Substitutions in a helical minibinder against a blue-light sensor protein

The target is a pseudomonad protein of the family called sensors of blue light using FAD, in which a bound flavin absorbs the light. The sequence used may be only one domain of it.

Target: MGNNLLECFLYQSKLAPGVDATCVAQIVKTARAFNEKAQITGILVFDGEVFCQYIEGPSYQVQNLITLLTRDPRHVNFTPLLQLHRQPYRRFSKWTMAYHLVDDAEVLEGIGSGPGEFALEKLQQLIPQLDTD

The binder is a 75-residue minibinder with a long N-terminal helix followed by a set of strands.

Starting design: NEEEEAEEQAELDAITARVKLLQLRRRLPKGSTMTVTRHPLRRDGRPFSRFDVTINGRPYVREADKGEITFRPAQ

The two are predicted to dock like this:
Amino acid sequence: MGNNLLECFLYQSKLAPGVDATCVAQIVKTARAFNEKAQITGILVFDGEVFCQYIEGPSYQVQNLITLLTRDPRHVNFTPLLQLHRQPYRRFSKWTMAYHLVDDAEVLEGIGSGPGEFALEKLQQLIPQLDTD
Amino acid sequence: NEEEEAEEQAELDAITARVKLLQLRRRLPKGSTMTVTRHPLRRDGRPFSRFDVTINGRPYVREADKGEITFRPAQ
Repeated sequence: MGNNLLECFLYQSKLAPGVDATCVAQIVKTARAFNEKAQITGILVFDGEVFCQYIEGPSYQVQNLITLLTRDPRHVNFTPLLQLHRQPYRRFSKWTMAYHLVDDAEVLEGIGSGPGEFALEKLQQLIPQLDTD
Repeated sequence: NEEEEAEEQAELDAITARVKLLQLRRRLPKGSTMTVTRHPLRRDGRPFSRFDVTINGRPYVREADKGEITFRPAQ
């Protein structure tokens, strides 16, 4: 098949009650190992309570990861914000999983209350900080 | 490959430290100020991050025990 088109997915969720927020490092580690093998790239944003994640890659692999994410008990309130099909290029090609911690809880609240395209644009605005940080 | 594992571990340690700093910030009284500066460095060829932290102008230091990271007043 000569189709190199990508699936893209964006969601928000909350850290589950009783789960220690320091588990995020382990989440990043396991996500990077999986994503490297699956040719998935993206970004995970966390503000101490709320996750916002964007992933992109081969359709089968992204669909498989979505299923794993919906079943992960470490977070709740799984809320899809955007899903795009047959995308021609990656938005986060440099990272199997970029990570960004946000100090202001209102940032992710604002992102989650708007359209998914707005949320994705906001995540892309983080890229210059990822290269310097 | 050994170098790549060291780089990954240093980043994971930095993530854990950042989350603990956010937890600390959230417990501070309203109106408190907190500054955090991350310095990626190397020690004996291994990467690590130093975090310079102030809370209400007072410096804090990172203390690490295997698997646990805390921040305490410098004095």

Structures and binding effects here are all computed, not measured, and they may be wrong. In the starting model, helix 1 of the binder does nearly all the work. Its Ile15 sits among target residues Val24, Ala25, Val28 and Tyr99, with Leu12 beside Ala25 and Lys29, and Val19 against Ala21 and Val24. Thr16 and Lys20 both lie on target Thr22. Glu11 forms a salt bridge with target Arg32. Further along, Arg18 rests on Leu101, Leu22 covers Asp47 and Gly48, and the Arg26 side chain hydrogen-bonds to the backbone of Asp47. This was the first working design, the one each new variant was built from and compared with.

1. The first variant combined E8D + T16Y + R18I + L22Y, all on helix 1. Glu8 had only grazed target Lys29, while Thr16 sat on Thr22, Arg18 on Leu101, and Leu22 on Asp47 and Gly48. The combination was strongly disfavored by the calculation, and the working design stayed as it was. The model gave no reliable placement, so there are no new contacts to read. Tyrosine is much bulkier than threonine or leucine, and crowding may have contributed.

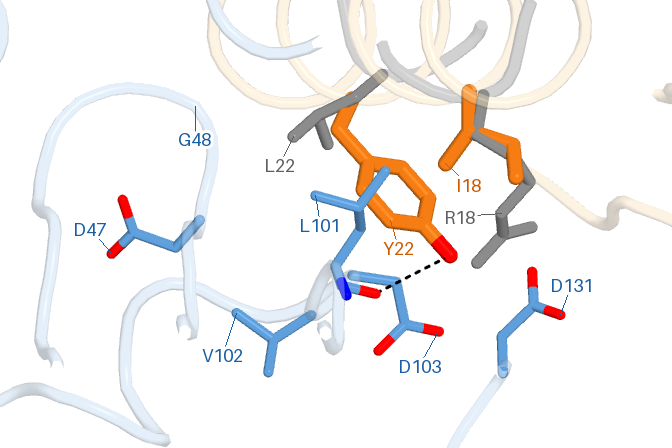
Close-up of L22Y and R18I near target Asp47, Gly48, Leu101, Val102, Asp103 and Asp131, with old side chains gray, new ones orange and target residues blue. Dashes in these pictures mark polar contacts in a single prediction; the text goes by what most predictions agree on, which may be fewer bonds.

2. Next came E11K + I15L + V19E + R25H, again on helix 1. Glu11 had paired with Arg32, Ile15 had filled the space around Val24, Ala25, Val28 and Tyr99, Val19 had covered Ala21 and Val24, and Arg25 had brushed Asp103. Predicted affinity fell sharply, and the substitutions were dropped. No dependable interface was modelled. One likely problem is V19E, which sets a charge against nonpolar side chains, though the four changes cannot be separated.

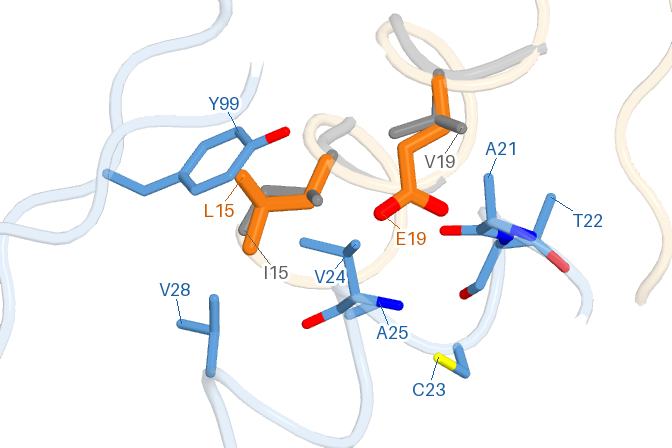
Close-up of I15L and V19E, with the variant laid onto the earlier design's pose, near target Ala21, Thr22, Cys23, Val24, Ala25, Val28 and Tyr99.

3. This variant paired I15L with R38M. Ile15 had the contacts just described, and Arg38, on strand 1, had lightly met target Asp133. Predicted affinity was essentially unchanged, so the working design was kept. Leu15 still lay on Ala25, Val28 and Tyr99, exchanging Val24 for Leu101, while Met38 had no lasting contact. Elsewhere, Glu11 gained a hydrogen bond to Tyr99, Lys20 a salt bridge with Asp20, and Arg26 contact with Asp47. Leucine and isoleucine are similar in size and equally nonpolar, which may be why the exchange was tolerated.

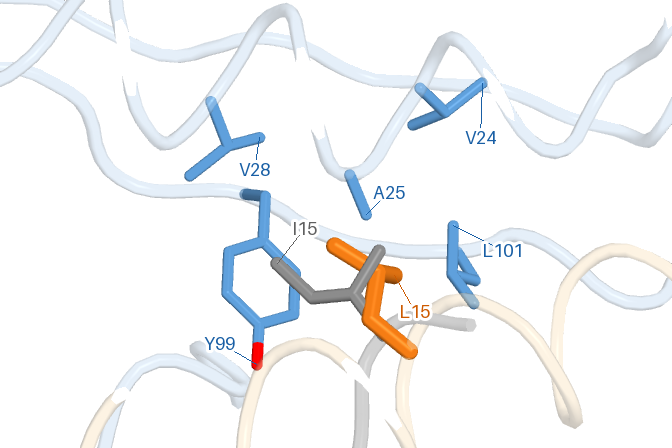
Close-up of I15L near target Val24, Ala25, Val28, Tyr99 and Leu101.

4. Two helix positions changed here, L12K + R26Y. Leu12 had rested on Ala25 and Lys29, and the Arg26 side chain had hydrogen-bonded to the backbone of Asp47. The calculation strongly disfavored the pair, which was not carried forward. Neither new residue could be placed with confidence. L12K brings a positive charge close to the target's Lys29, and repulsion between the two is a plausible part of the loss.

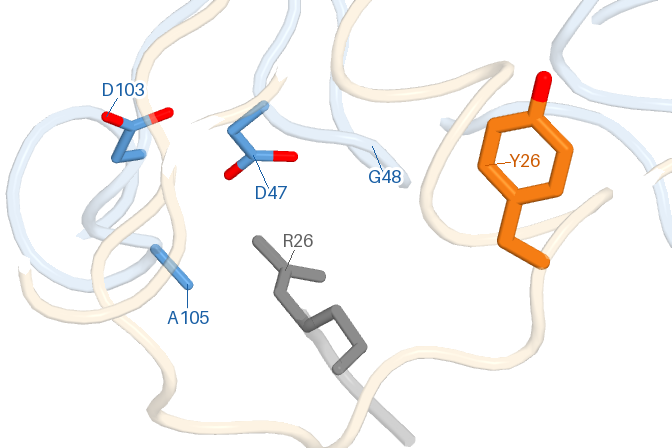
Close-up of R26Y, with the variant laid onto the earlier design's pose, near target Asp47, Gly48, Asp103 and Ala105.

5. The helix was then altered at four places, E11R + L12V + L22F + R25L. The old residues had, in order, paired with Arg32, covered Ala25 and Lys29, covered Asp47 and Gly48, and brushed Asp103. The modelled interaction became far weaker, and the working design stood. Again no trustworthy arrangement emerged. E11R replaces an attraction to target Arg32 with a likely repulsion, but the other three changes may matter as much.

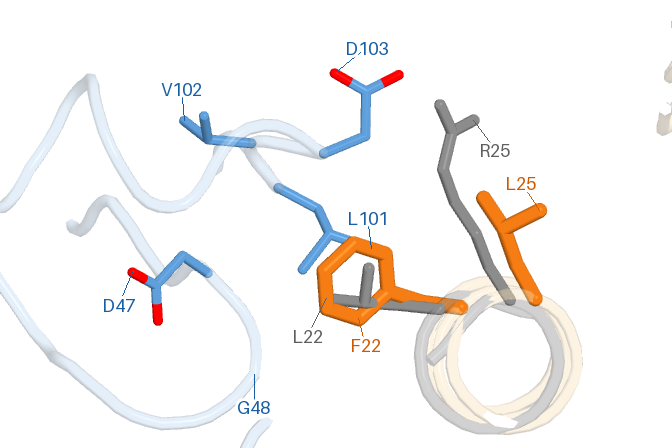
Close-up of L22F and R25L near target Asp47, Gly48, Leu101, Val102 and Asp103.

6. A single substitution, P40R, was made on strand 1, where Pro40 had no lasting contact with the target. Predicted affinity stayed about level, and the working design did not change. Arg40 now lightly met Asp133, an oppositely charged partner, but the contact was slight. Meanwhile Glu11 exchanged its salt bridge with Arg32 for a hydrogen bond to Tyr99.

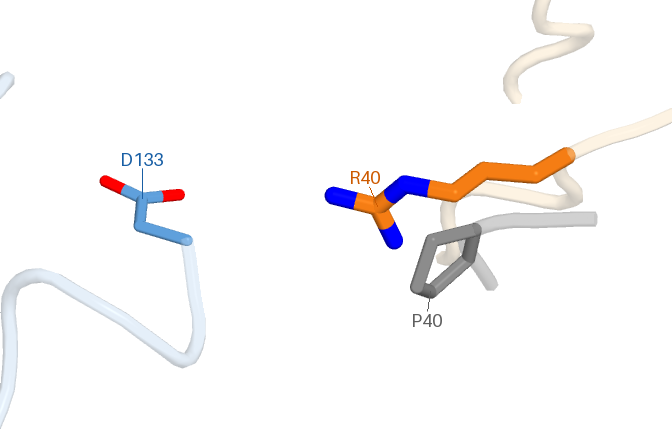
Close-up of P40R near target Asp133.

7. Here K20L on the helix was joined with R72E on strand 4. Lys20 had lain along Thr22, and Arg72 had not touched the target. This variant was favored by the calculation and became the working design. Leu20 kept the contact with Thr22, Glu72 still touched nothing, and Arg18 lost its contact with Leu101. A nonpolar side chain may suit this spot better than a charged one, although R72E could also have contributed.

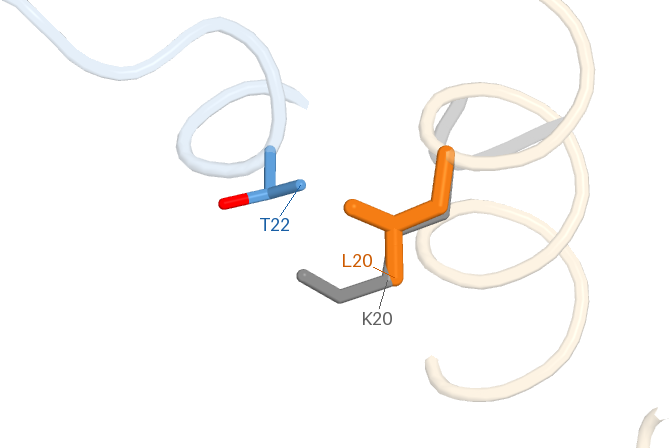
Close-up of K20L near target Thr22.

8. The new leucine was changed again, in L20Y + L22V. Leu20 had rested on Thr22, and Leu22 now reached Asp47, Leu101 and Asp103. Predicted affinity fell, and the working design was retained. Tyr20 only skimmed Asp20 and Thr22, and Val22 kept Asp47 and Leu101 but lost Asp103, as might be expected of a shorter side chain. New contacts from Arg18 to Leu101, Val19 to Val24 and Arg25 to Asp103 did not make up the difference.

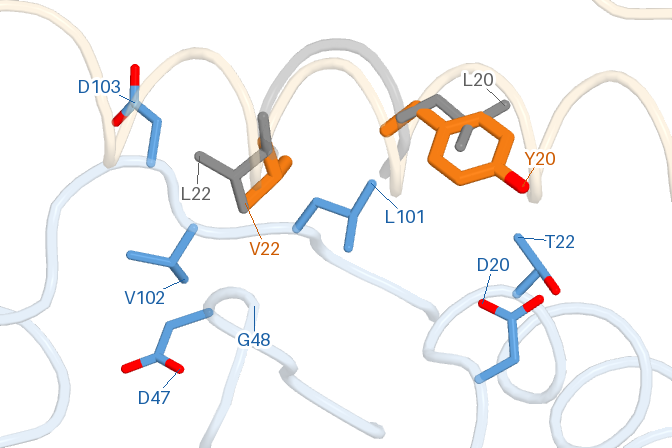
Close-up of L22V and L20Y near target Asp20, Thr22, Asp47, Gly48, Leu101, Val102 and Asp103.

9. Q23H was tested alone. Gln23, on the helix, had made slight contact with Asp20 and Ala21. The calculation showed no real difference, and the substitution was not adopted. His23 had no lasting contact. Elsewhere, the binder's Arg18 regained Leu101, its Arg62 formed a salt bridge with Asp20, and its Gly67 made a backbone-to-backbone hydrogen bond with Asp20. Why these additions brought no predicted gain is not clear from the contacts.

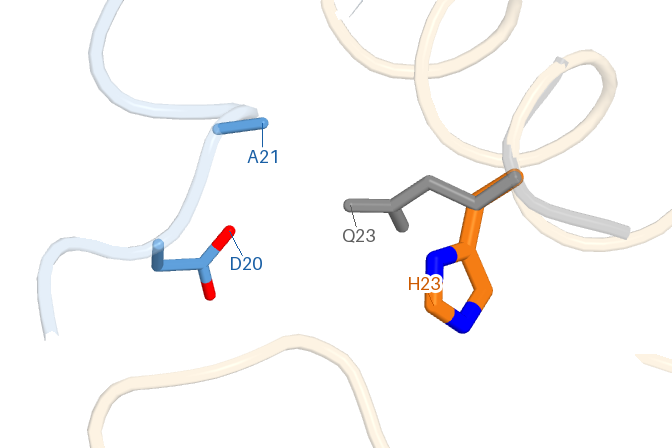
Close-up of Q23H near target Asp20 and Ala21.

10. Four helix substitutions followed, E11N + L22D + Q23L + R26M. Glu11 had paired with Arg32, Leu22 had covered Asp47, Leu101 and Asp103, Gln23 had grazed Asp20 and Ala21, and the Arg26 side chain had bonded to the backbone of Asp47. Predicted affinity dropped steeply, leaving the working design in place. The model offered no reliable interface. L22D puts a negative charge near two target aspartates, so repulsion is a reasonable suspicion.

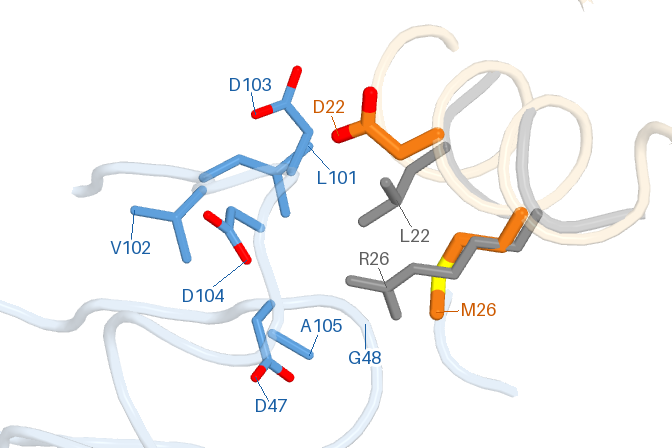
Close-up of L22D and R26M, with the variant laid onto the earlier design's pose, near target Asp47, Gly48, Leu101, Val102, Asp103, Asp104 and Ala105.

11. The next variant carried E8K + L12A + I15E + R26M. Glu8 had touched Lys29 lightly, Leu12 had lain on Ala25 and Lys29, Ile15 on Ala25, Val28 and Tyr99, and Arg26 had held the backbone of Asp47. It was heavily disfavored by the calculation and set aside. No new contacts could be trusted. I15E would place a charge in a largely nonpolar patch, a probable contributor among several.

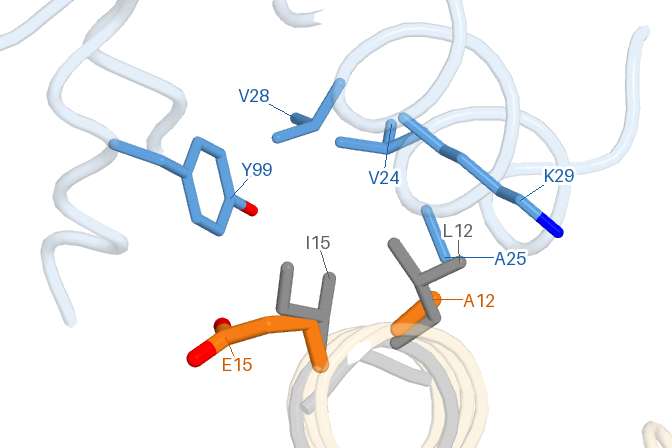
Close-up of I15E and L12A near target Val24, Ala25, Val28, Lys29 and Tyr99.

12. Then came E8L + L20I + L22P + R25K. Glu8 had grazed Lys29, Leu20 had rested on Thr22, Leu22 had spanned Asp47, Leu101 and Asp103, and Arg25 had brushed Asp103. The modelled interaction was much weaker, and the working design held. Binder placement was again uncertain. Proline generally fits poorly within a helix, so L22P may have disturbed the surface that carries the contacts.

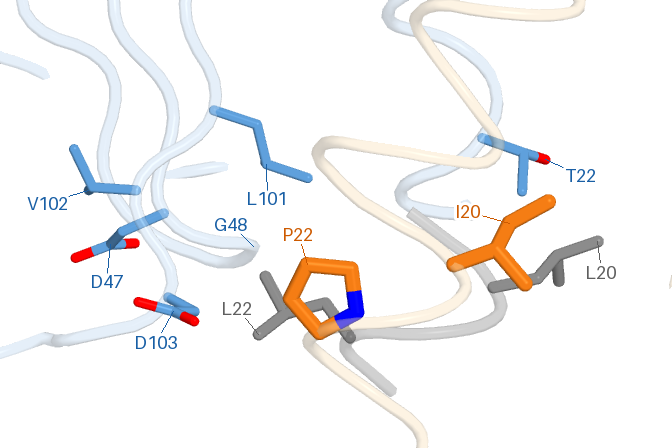
Close-up of L22P and L20I, with the variant laid onto the earlier design's pose, near target Thr22, Asp47, Gly48, Leu101, Val102 and Asp103.

13. P40R returned, this time in the working design carrying Leu20 and Glu72. Pro40 still had no lasting contact. Now predicted affinity rose, and the variant became the working design. The Arg40 side chain formed a hydrogen bond to the backbone of Asp133, while Val19 lost its contact with Phe46. Proline's side chain cannot hydrogen-bond, so this new polar contact is the likeliest source of the gain.

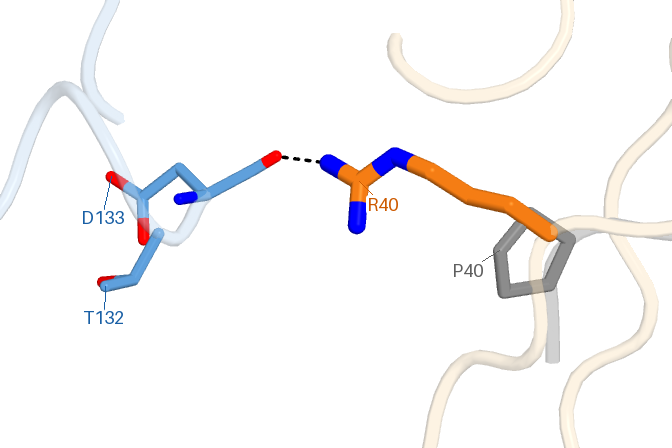
Close-up of P40R near target Thr132 and Asp133.

14. This variant joined L12W + L20R + Q23N on the helix to R40Q on strand 1. Leu12 had rested on Lys29, Leu20 on Thr22, Gln23 had made slight contact with Asp20 and Ala21, and Arg40 had held the backbone of Asp133. Predicted affinity fell severely, and none of the four was kept. No firm placement was found. Tryptophan is far larger than leucine and may not fit at position 12, but the set cannot be untangled.

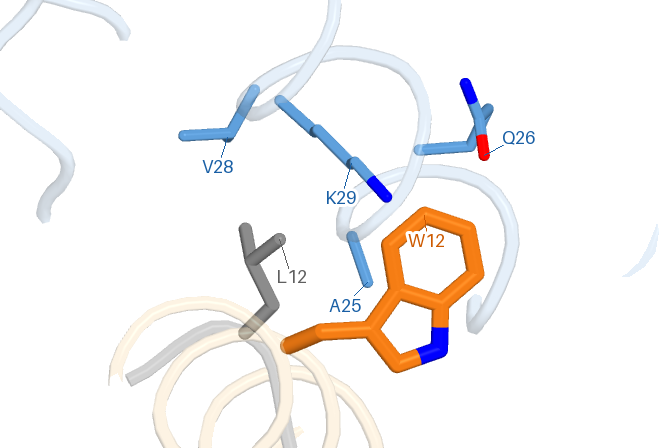
Close-up of L12W near target Ala25, Gln26, Val28 and Lys29.

15. Two arginines were replaced in R26M + R40L. The Arg26 side chain had hydrogen-bonded to the backbone of Asp47 and Asp103, and that of Arg40 to the backbone of Asp133. The pair was strongly disfavored by the calculation, so both arginines stayed. Met26 made only slight contact with Asp47 and Gly48, and Leu40 made none that lasted. Glu8 gained Lys29, and Val19 exchanged Thr22 for Val24 and Phe46. Methionine and leucine side chains cannot replace the lost hydrogen bonds, which probably explains much of the drop.

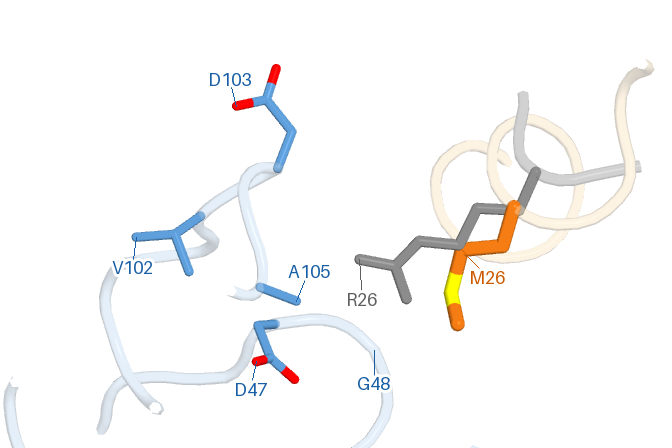
Close-up of R26M near target Asp47, Gly48, Val102, Asp103 and Ala105.

16. E8D + R38W changed two residues at the margins. Glu8 had grazed Lys29, and Arg38 had done the same with Asp133. Predicted affinity was practically level, and the working design was unchanged. Neither Asp8 nor Trp38 kept a lasting contact, though Val19 gained Phe46. Since the original contacts were slight, there was probably little to lose.

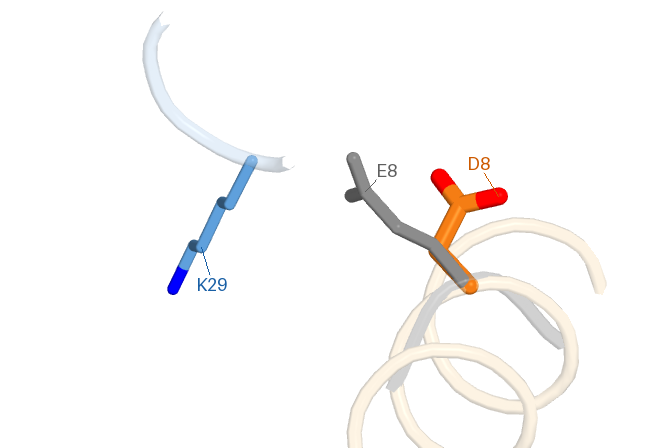
Close-up of E8D near target Lys29.

17. Four scattered substitutions were combined, Q9E + T16V on the helix, S49T on strand 2 and E68K on strand 4. Only Thr16 had touched the target, at Thr22. The variant was favored by the calculation and became the working design. Val16 kept the contact with Thr22, and the other three new residues still touched nothing. Valine is less polar than threonine, which may help here, but the contacts cannot show which substitution mattered.

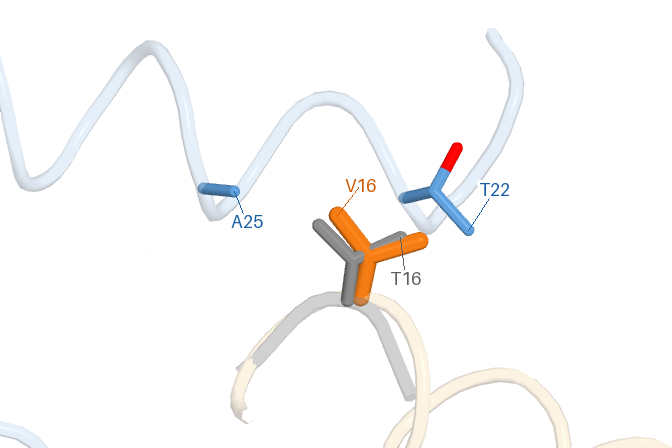
Close-up of T16V near target Thr22 and Ala25.

18. This variant held R18W + L22K + R26K on the helix and R40Y on strand 1. Arg18 had lain on Leu101 and formed a salt bridge with Asp103, Leu22 had covered Asp47, Leu101 and Asp103, and Arg26 and Arg40 had made their backbone hydrogen bonds. Predicted affinity fell sharply, and the working design was retained. Trp18 covered Leu101 and Val102, the Lys22 side chain bonded to the backbone of Asp47 and Asp103 and met Gly48, Lys26 formed a salt bridge with target Glu49, and Tyr40 only skimmed Asp133. Glu11 also paired with Arg32. New polar contacts evidently did not compensate in the model; the loss of Arg18's charge beside Asp103 may be one reason.

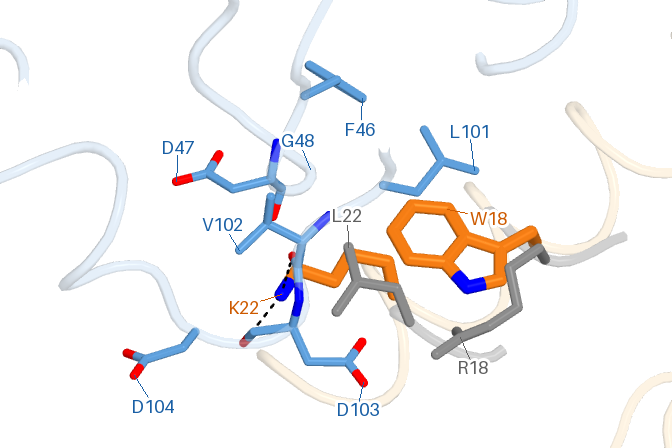
Close-up of L22K and R18W near target Phe46, Asp47, Gly48, Leu101, Val102, Asp103 and Asp104.

19. I15H + R18V altered two central helix residues. Ile15 had sat among Val24, Ala25, Val28 and Tyr99, and Arg18 had both covered Leu101 and paired with Asp103. The calculation disfavored the change by a wide margin, and the working design stood. No reliable interface was modelled. Histidine is more polar than isoleucine, and valine cannot form the salt bridge, so either change could have hurt.

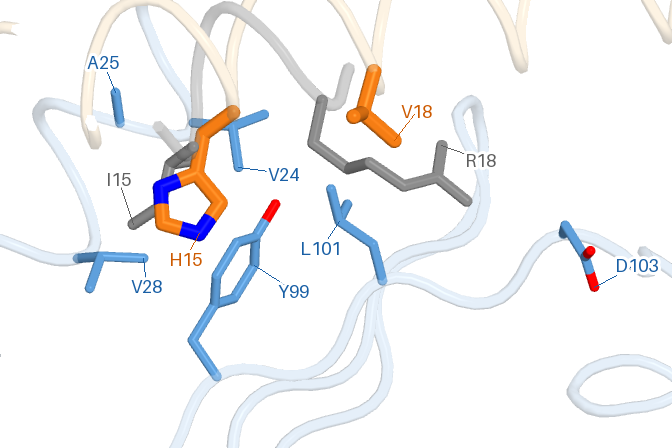
Close-up of I15H and R18V near target Val24, Ala25, Val28, Tyr99, Leu101 and Asp103.

The overall best is therefore the variant from paragraph 17, which carries K20L, R72E, P40R, Q9E, T16V, S49T and E68K. Its predicted affinity is far higher than that of the starting design, and its interface is modelled with confidence.

Final design: NEEEEAEEEAELDAIVARVLLLQLRRRLPKGSTMTVTRHRLRRDGRPFTRFDVTINGRPYVREADKGKITFEPAQ

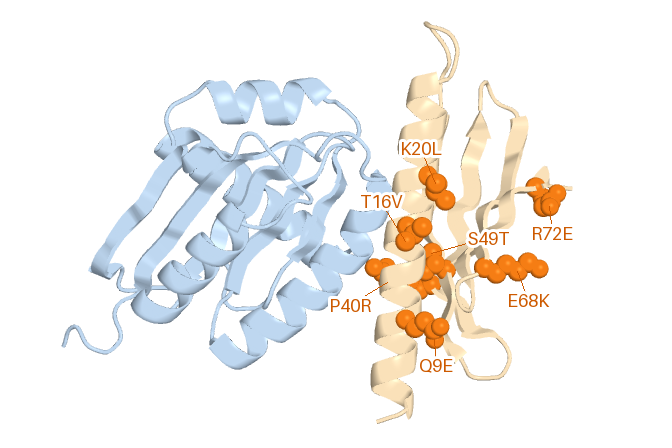
The whole final complex, with the target pale blue, the binder pale orange, and the side chains that differ from the start shown as orange spheres.

What this target wants from a binder, as far as the predictions go, is a helix with a nonpolar face and arginines around it. Position 15 favors a mid-sized nonpolar residue for the patch of Val24, Ala25, Val28 and Tyr99. Isoleucine served throughout, leucine was tolerated in one pair, and glutamate and histidine appeared only in variants that fared badly. Leucine at 12 and valine at 19 were never improved on, but their replacements were always tested in company. Beside Thr22, the predictions favor valine at 16 and leucine at 20, each with some doubt because other substitutions came along. At 22, leucine is the safest choice; aromatic, charged, shorter and proline replacements all belonged to weaker variants.

Arginine is favored at 18, near Leu101 and Asp103, and at 26, where its side chain reaches the backbone of Asp47 and Asp103. The clearest single result is arginine at 40, which helped in one background and made no difference in an earlier one. Positions 8, 23 and 38 look more forgiving, since some changes there left the prediction level. What the predictions advise against is placing charge in the nonpolar patch, crowding the helix with bulky aromatics, or giving up the arginines that hold the edges.